The target was a RimI-like ribosomal protein S18 acetylase from Burkholderia. Its site combined a stretch of exposed strands, a neighbouring helix and nearby loops, offering nonpolar side chains, acidic groups and open backbone to a nanobody. All structures and binding effects described here were computed, and none was measured.

Target sequence: MSGISIRSANIDDAQAIADFHVKVWRHTYRDLAPAQAHAVLDERYRGKRWQEKLASNDGDQLVLIAQTDDRIVGIGAAGAPSEPIFDGRGEIKFLYVDPEFKRRGIGRKLLAQLATHLRRLRYQGAALSVVNGNASAIAFYEALNARFAGEYVDAGPIWRSYNIVMVWDDLANLI

Starting nanobody: DVQLQASGGGSVQAGGSLRLSCVASQNININWLLGWYRQVPGSQRERVALIALRMTSYAGSVEGRFTISRDNAKNSIYLQMNNLKPEDSAVYYCRAVFGNEYWGQGTQVTVSS

Predicted complex (target, then binder):
């Protein structure tokens, strides 16, 4: 990963993260998400959400940025489980890499640092949801030995996506 | 719109085997989430088995006895059920998901002691 550094996000990063998140989200879900979801989840909407997240005192939260000089090329986030189906595992909430920077180990390195954080918080495992049809993300997690543990429909209201749940019962495999 | 037609149910003695089939009216591919569910009258429909890409997931009560599989060339989903028990008696429903969800009409499985 020459020229790419990973660091924790702070509140001043909120809009830059949001702009990146919109870009990669629209690319990832271009053939999966409804047009209304693409329209609603714009830079202003996500900017407000990221400002709220980064201002939060959630002790389990970690938000990471992968960047070149002044450009974000990846984001990752972890925290407390948001769904009962995660069964008390720590949650990987976001993991996105700029399409132009894929296959350089950025996703793996972000995930390893998120898993280290979850282990430090004494979680025994990790869980995430992936939108059904996101074959590249599913393949990435499968190659890292995630286990397929179930499915659920997102609560919405913006997009009630069909999600699959992938888990690790031992964080050591990710670190 | 996708229609799913389930078949292969029937009556069998405990310890026996059945193979359920489900045929989709349109092409399915590796990206579809596929599954089998079952329901006893008066109970919630419960997950039995799922397949996504190359990964499978099973309810604990059937793991080691049931096998879900797919044949994309035949637009088909299968459930091989071995070592059947009376508590496996239910209506079995196939499910396919890609953008929308689709359900089969169900096929009755009855396992006698």

Residues were numbered sequentially along each chain, without an antibody numbering scheme. In the starting model, the nanobody's CDR2 lay across target F148 and the helix bearing I138 and E142. CDR1, CDR3 and framework Y37 met the region around target E151, Y162 and I164. Each mutant was compared with the parent, meaning the best design up to that point.

The CDR2 swap S57N seemed, in the prediction, to enhance affinity. Serine and asparagine both lay against target F148 and hydrogen-bonded to its backbone. The longer amide may have fitted that position more comfortably, but the contacts did not explain the gain. This mutant became the parent.

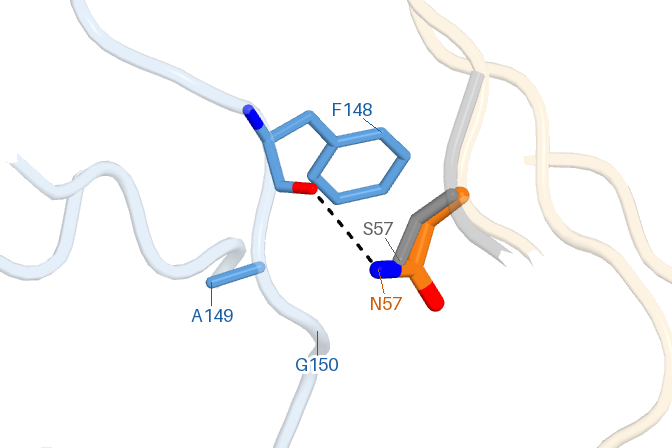
S57N beside target F148, A149 and G150, with the old side chain gray, the new one orange and target residues blue. Dashes in these pictures mark polar contacts in a single prediction; the text goes by what most predictions agree on, which may be fewer bonds.

With F98L and N100Q in CDR3, affinity was expected to rise. F98 had rested on target L32 and G133, whereas the smaller leucine only grazed those loops, and position 100 stayed marginal to target Y162. Elsewhere, binder L53 gained contact with target A139, perhaps through a small resettling of the interface. Both swaps were carried forward.

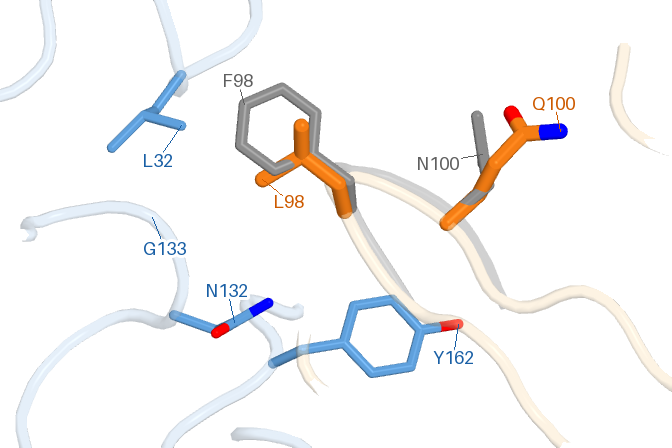
F98L and N100Q with target L32, N132, G133 and Y162.

When I51L, L53V and N57G were made in CDR2, the nanobody was predicted to bind far worse. Position 51 lost its faint touch on target F148, the shorter valine kept target I138 but missed A139, and glycine gave up the hydrogen bond to the F148 backbone. Binder L33 and A52 also left F148, suggesting a general loosening around that ring. The parent was retained.

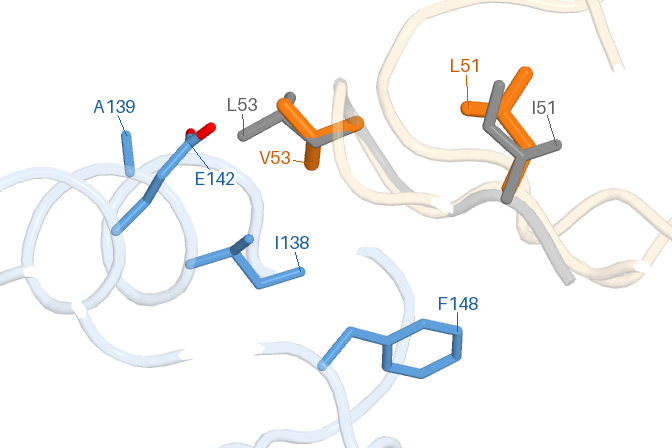
L53V and I51L with target I138, A139, E142 and F148.

N31Y and L33G in CDR1, with R95Y in CDR3, made modelled binding much weaker. The mutant could not be placed reliably, so its contacts were unknown. In the parent, N31 had been peripheral, but L33 had lain against target N132, F148, E151 and I164, and R95 had formed a salt bridge with E151. Removing both a nonpolar side chain and a charge partner plausibly cost too much.

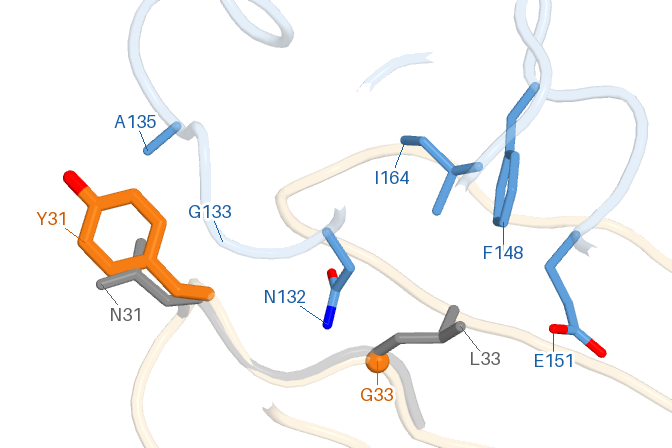
N31Y and L33G, laid onto the parent's pose, with target N132, G133, A135, F148, E151 and I164.

With I51L, R54S and M55Y in CDR2, the target was expected to be held far more weakly. L51 made no lasting contact, and serine could not replace the salt bridge from R54 to target E142. M55 had nestled among target E142, F148 and M166, while the rigid tyrosine lay along R147 and F148 and hydrogen-bonded to the A146 backbone. That new bond evidently did not compensate, as the nanobody shifted and its L33 and L53 lost contacts.

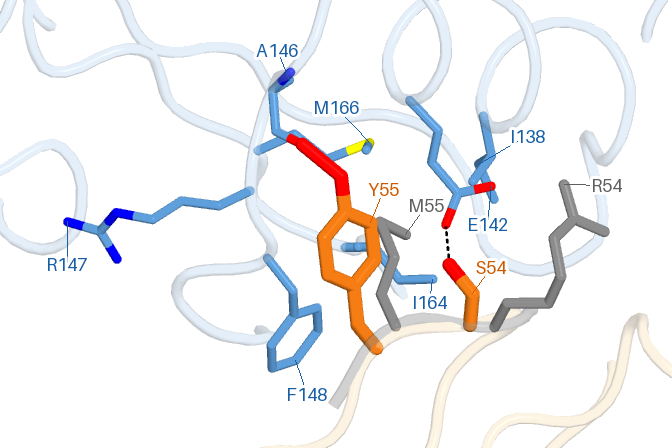
M55Y and R54S with target I138, E142, A146, R147, F148, I164 and M166.

According to the prediction, M55Q, N57D and Q100N made the binder much worse at holding the target. Q55 hydrogen-bonded to the backbone of target F148 but left E142 and M166, and D57 disengaged. Unlike asparagine, aspartate has no side-chain hydrogen-bond donor, which may have mattered here. Position 100 remained marginal. Binder N31 and L98 gained bonds to target N132, but Y37 lost its bond to target E151, and L33 and L53 lost nonpolar contacts.

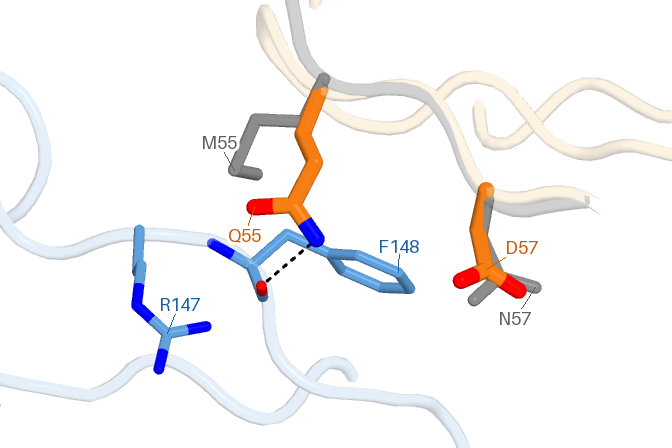
M55Q and N57D with target R147 and F148, the old binder laid onto the new pose.

M55R in CDR2 with E101Y in CDR3 appeared to diminish predicted affinity sharply. No dependable placement emerged. Arginine put a charge where methionine had met target F148 and M166, and tyrosine replaced a glutamate that had rested on target Y162. Either could have been responsible.

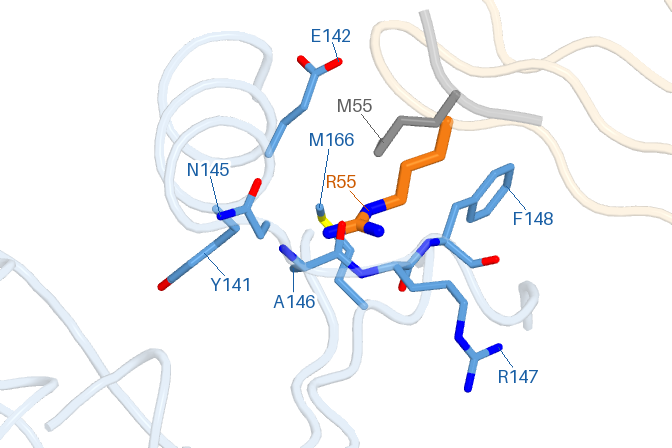
M55R, laid onto the parent's pose, with target Y141, E142, N145, A146, R147, F148 and M166.

For a binder carrying T56R in CDR2 and R95N in CDR3, computed affinity fell steeply. Position 56 only brushed target F148 before and after, while the short, neutral N95 lost the salt bridge to target E151. The missing charge pair was the likelier cause, and an arginine added elsewhere did not substitute for it.

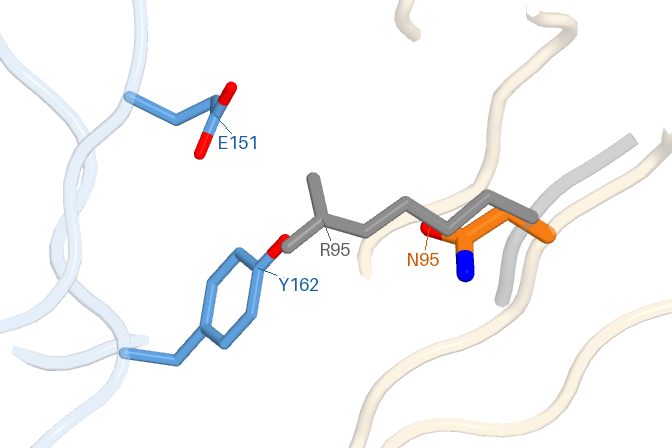
R95N with target E151 and Y162.

When M55Q and N57D were made with Q100 left in place, predicted binding was far worse. Q55 again traded its seat by target M166 for a bond to the F148 backbone, D57 again disengaged, and binder Y37 lost target E151. New backbone bonds from CDR3 to target N132 did not rescue it. These two CDR2 swaps therefore sufficed for a large loss without Q100N.

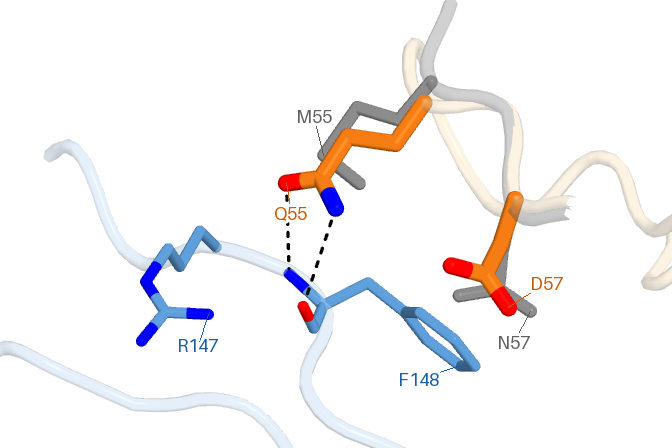
M55Q and N57D near target R147 and F148, the old binder laid onto the new pose.

The CDR1 swap L33I made computed binding much weaker. Isoleucine kept target N132 and I164 but lost F148 and E151. The two side chains have the same size and similar hydrophobicity, so shape was the probable cause: isoleucine branches nearer the backbone and apparently could not span the same surface.

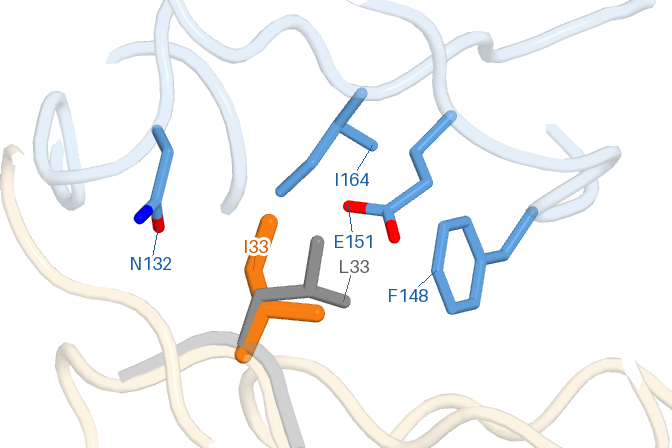
L33I with target N132, F148, E151 and I164.

With L50K and A52F in CDR2 and V97E in CDR3, the predicted hold on the target was far weaker. The model found no trustworthy arrangement. L50 and A52 had lain against target F148, and V97 had rested on target Y162 while its backbone bonded to N132. Two charges and a bulky ring may have been too much for these close nonpolar contacts.

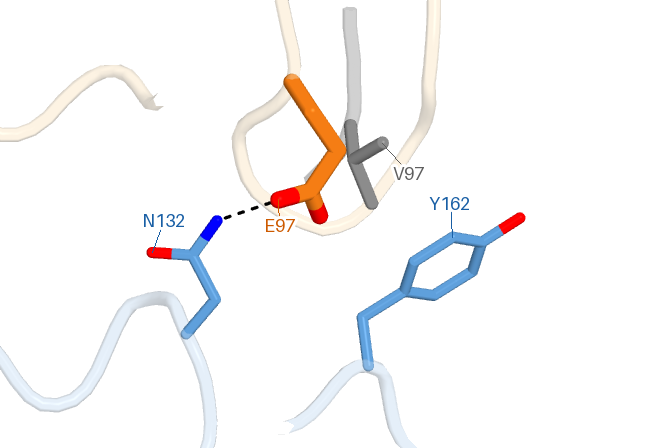
V97E with target N132 and Y162.

According to the prediction, N31S in CDR1 and L50A in CDR2 left the binder about as good at holding the target. Position 31 still skimmed target N132, G133 and A135. Alanine kept target F148 but gave up G150 and E151, suggesting that those leucine contacts contributed little. The parent remained unchanged.

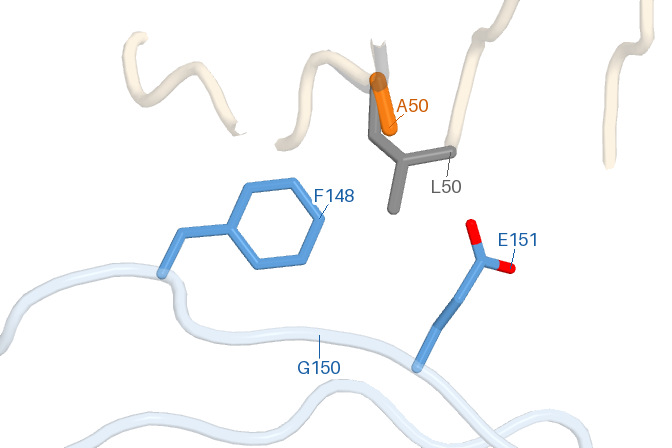
L50A with target F148, G150 and E151.

L53E in CDR2 with L98W in CDR3 seemed to lower modelled affinity. The nanobody adopted a different pose, with the E53 backbone bonded to target D87 and W98 against target P84. Glutamate may have been unwelcome at leucine's former seat on target I138 and A139, close to acidic E142, although the large tryptophan could also have driven the move.

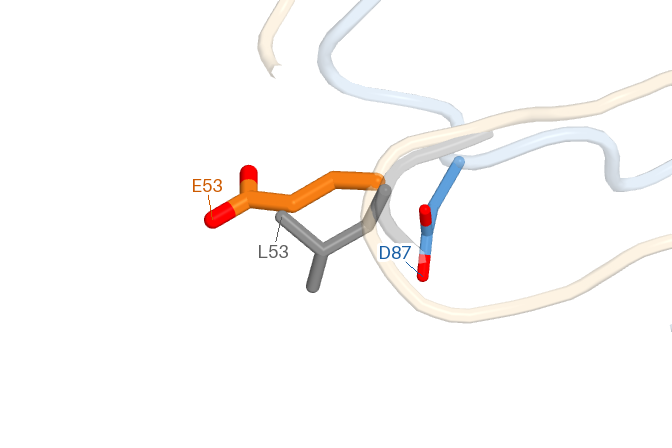
L53E with target D87, the old binder laid onto the new pose.

With the CDR2 swaps L53V and M55E, affinity was expected to fall greatly. The pose again differed: V53 left the target helix and bonded through its backbone to target D87, while E55 sat near that same negative charge. Shrinking one nonpolar side chain and charging another probably undermined the original fit.

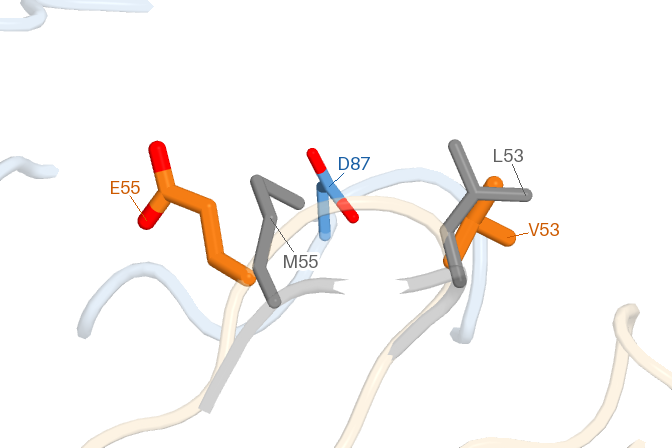
M55E and L53V with target D87, the old binder laid onto the new pose.

When L53Y was made in CDR2, with L98N and G99T in CDR3, the nanobody was predicted to bind better. Tyrosine kept target I138 and A139 and extended to E142, its broad ring covering more of the helix. Positions 98 and 99 had been marginal, but now the N98 backbone hydrogen-bonded to target N132 and T99 rested on target L32. Binder A52 gained target I164, while L33 lost F148. No single swap could be credited, and all three entered the parent.

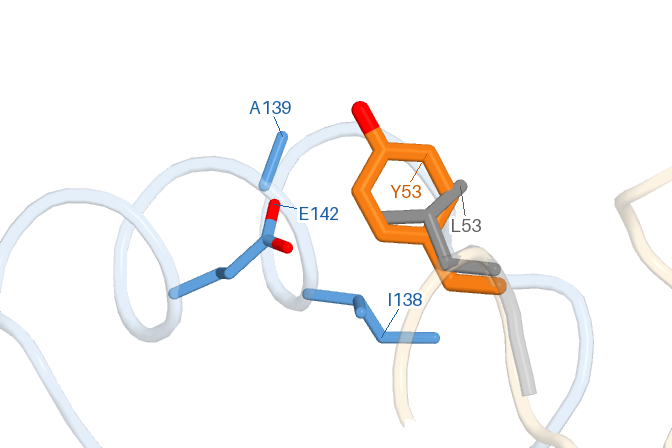
L53Y with target I138, A139 and E142.

Y53F in CDR2 with R95E in CDR3 made predicted binding far weaker. Phenylalanine preserved tyrosine's helix contacts, but E95 replaced the salt bridge with a like charge beside target E151. Repulsion was the most plausible cause, despite a new hydrogen bond from binder E101 to target Y162. Neither swap was kept.

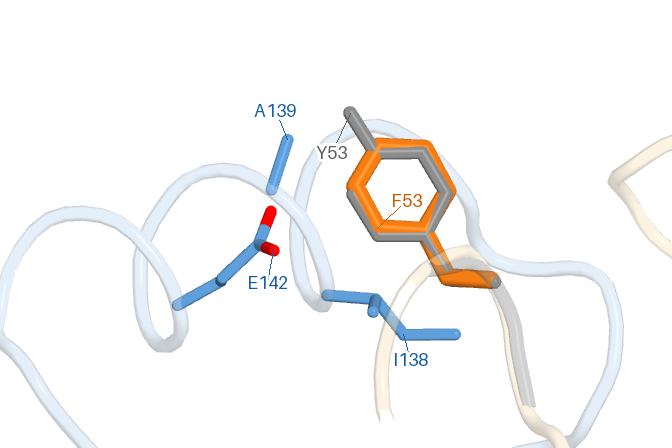
Y53F with target I138, A139 and E142.

The best design thus carried L53Y, S57N, F98N, G99T and N100Q. It had a confidently modelled interface and was predicted to bind far better than the starting nanobody.

Final sequence: DVQLQASGGGSVQAGGSLRLSCVASQNININWLLGWYRQVPGSQRERVALIAYRMTNYAGSVEGRFTISRDNAKNSIYLQMNNLKPEDSAVYYCRAVNTQEYWGQGTQVTVSS

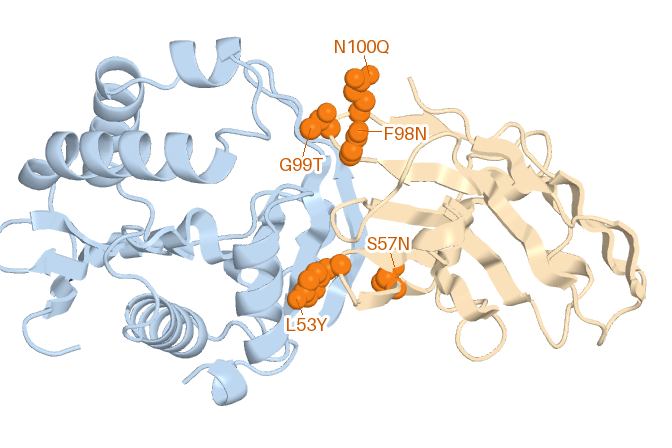
The final complex, with the target pale blue, the binder pale orange and side chains that differ from the start as orange spheres.

The predictions favored a binder that covered the target's nonpolar surface and answered its acidic residues. They favored R95 and Y37 opposite target E151, R54 opposite E142, M55 against F148 and M166, and N57 at the F148 backbone. Leucine was preferred to isoleucine at binder position 33, near target I164. The best design also placed an aromatic ring at 53 on the target helix, V97 against target Y162, and the backbones of 97 and 98 at target N132, while positions 31 and 50 tolerated smaller residues. The changes to avoid were loss or reversal of the charge at 95, polar or bulky replacements at 55, glycine or aspartate at 57, and new charges in the nonpolar contacts, though each of these was tested only alongside other swaps.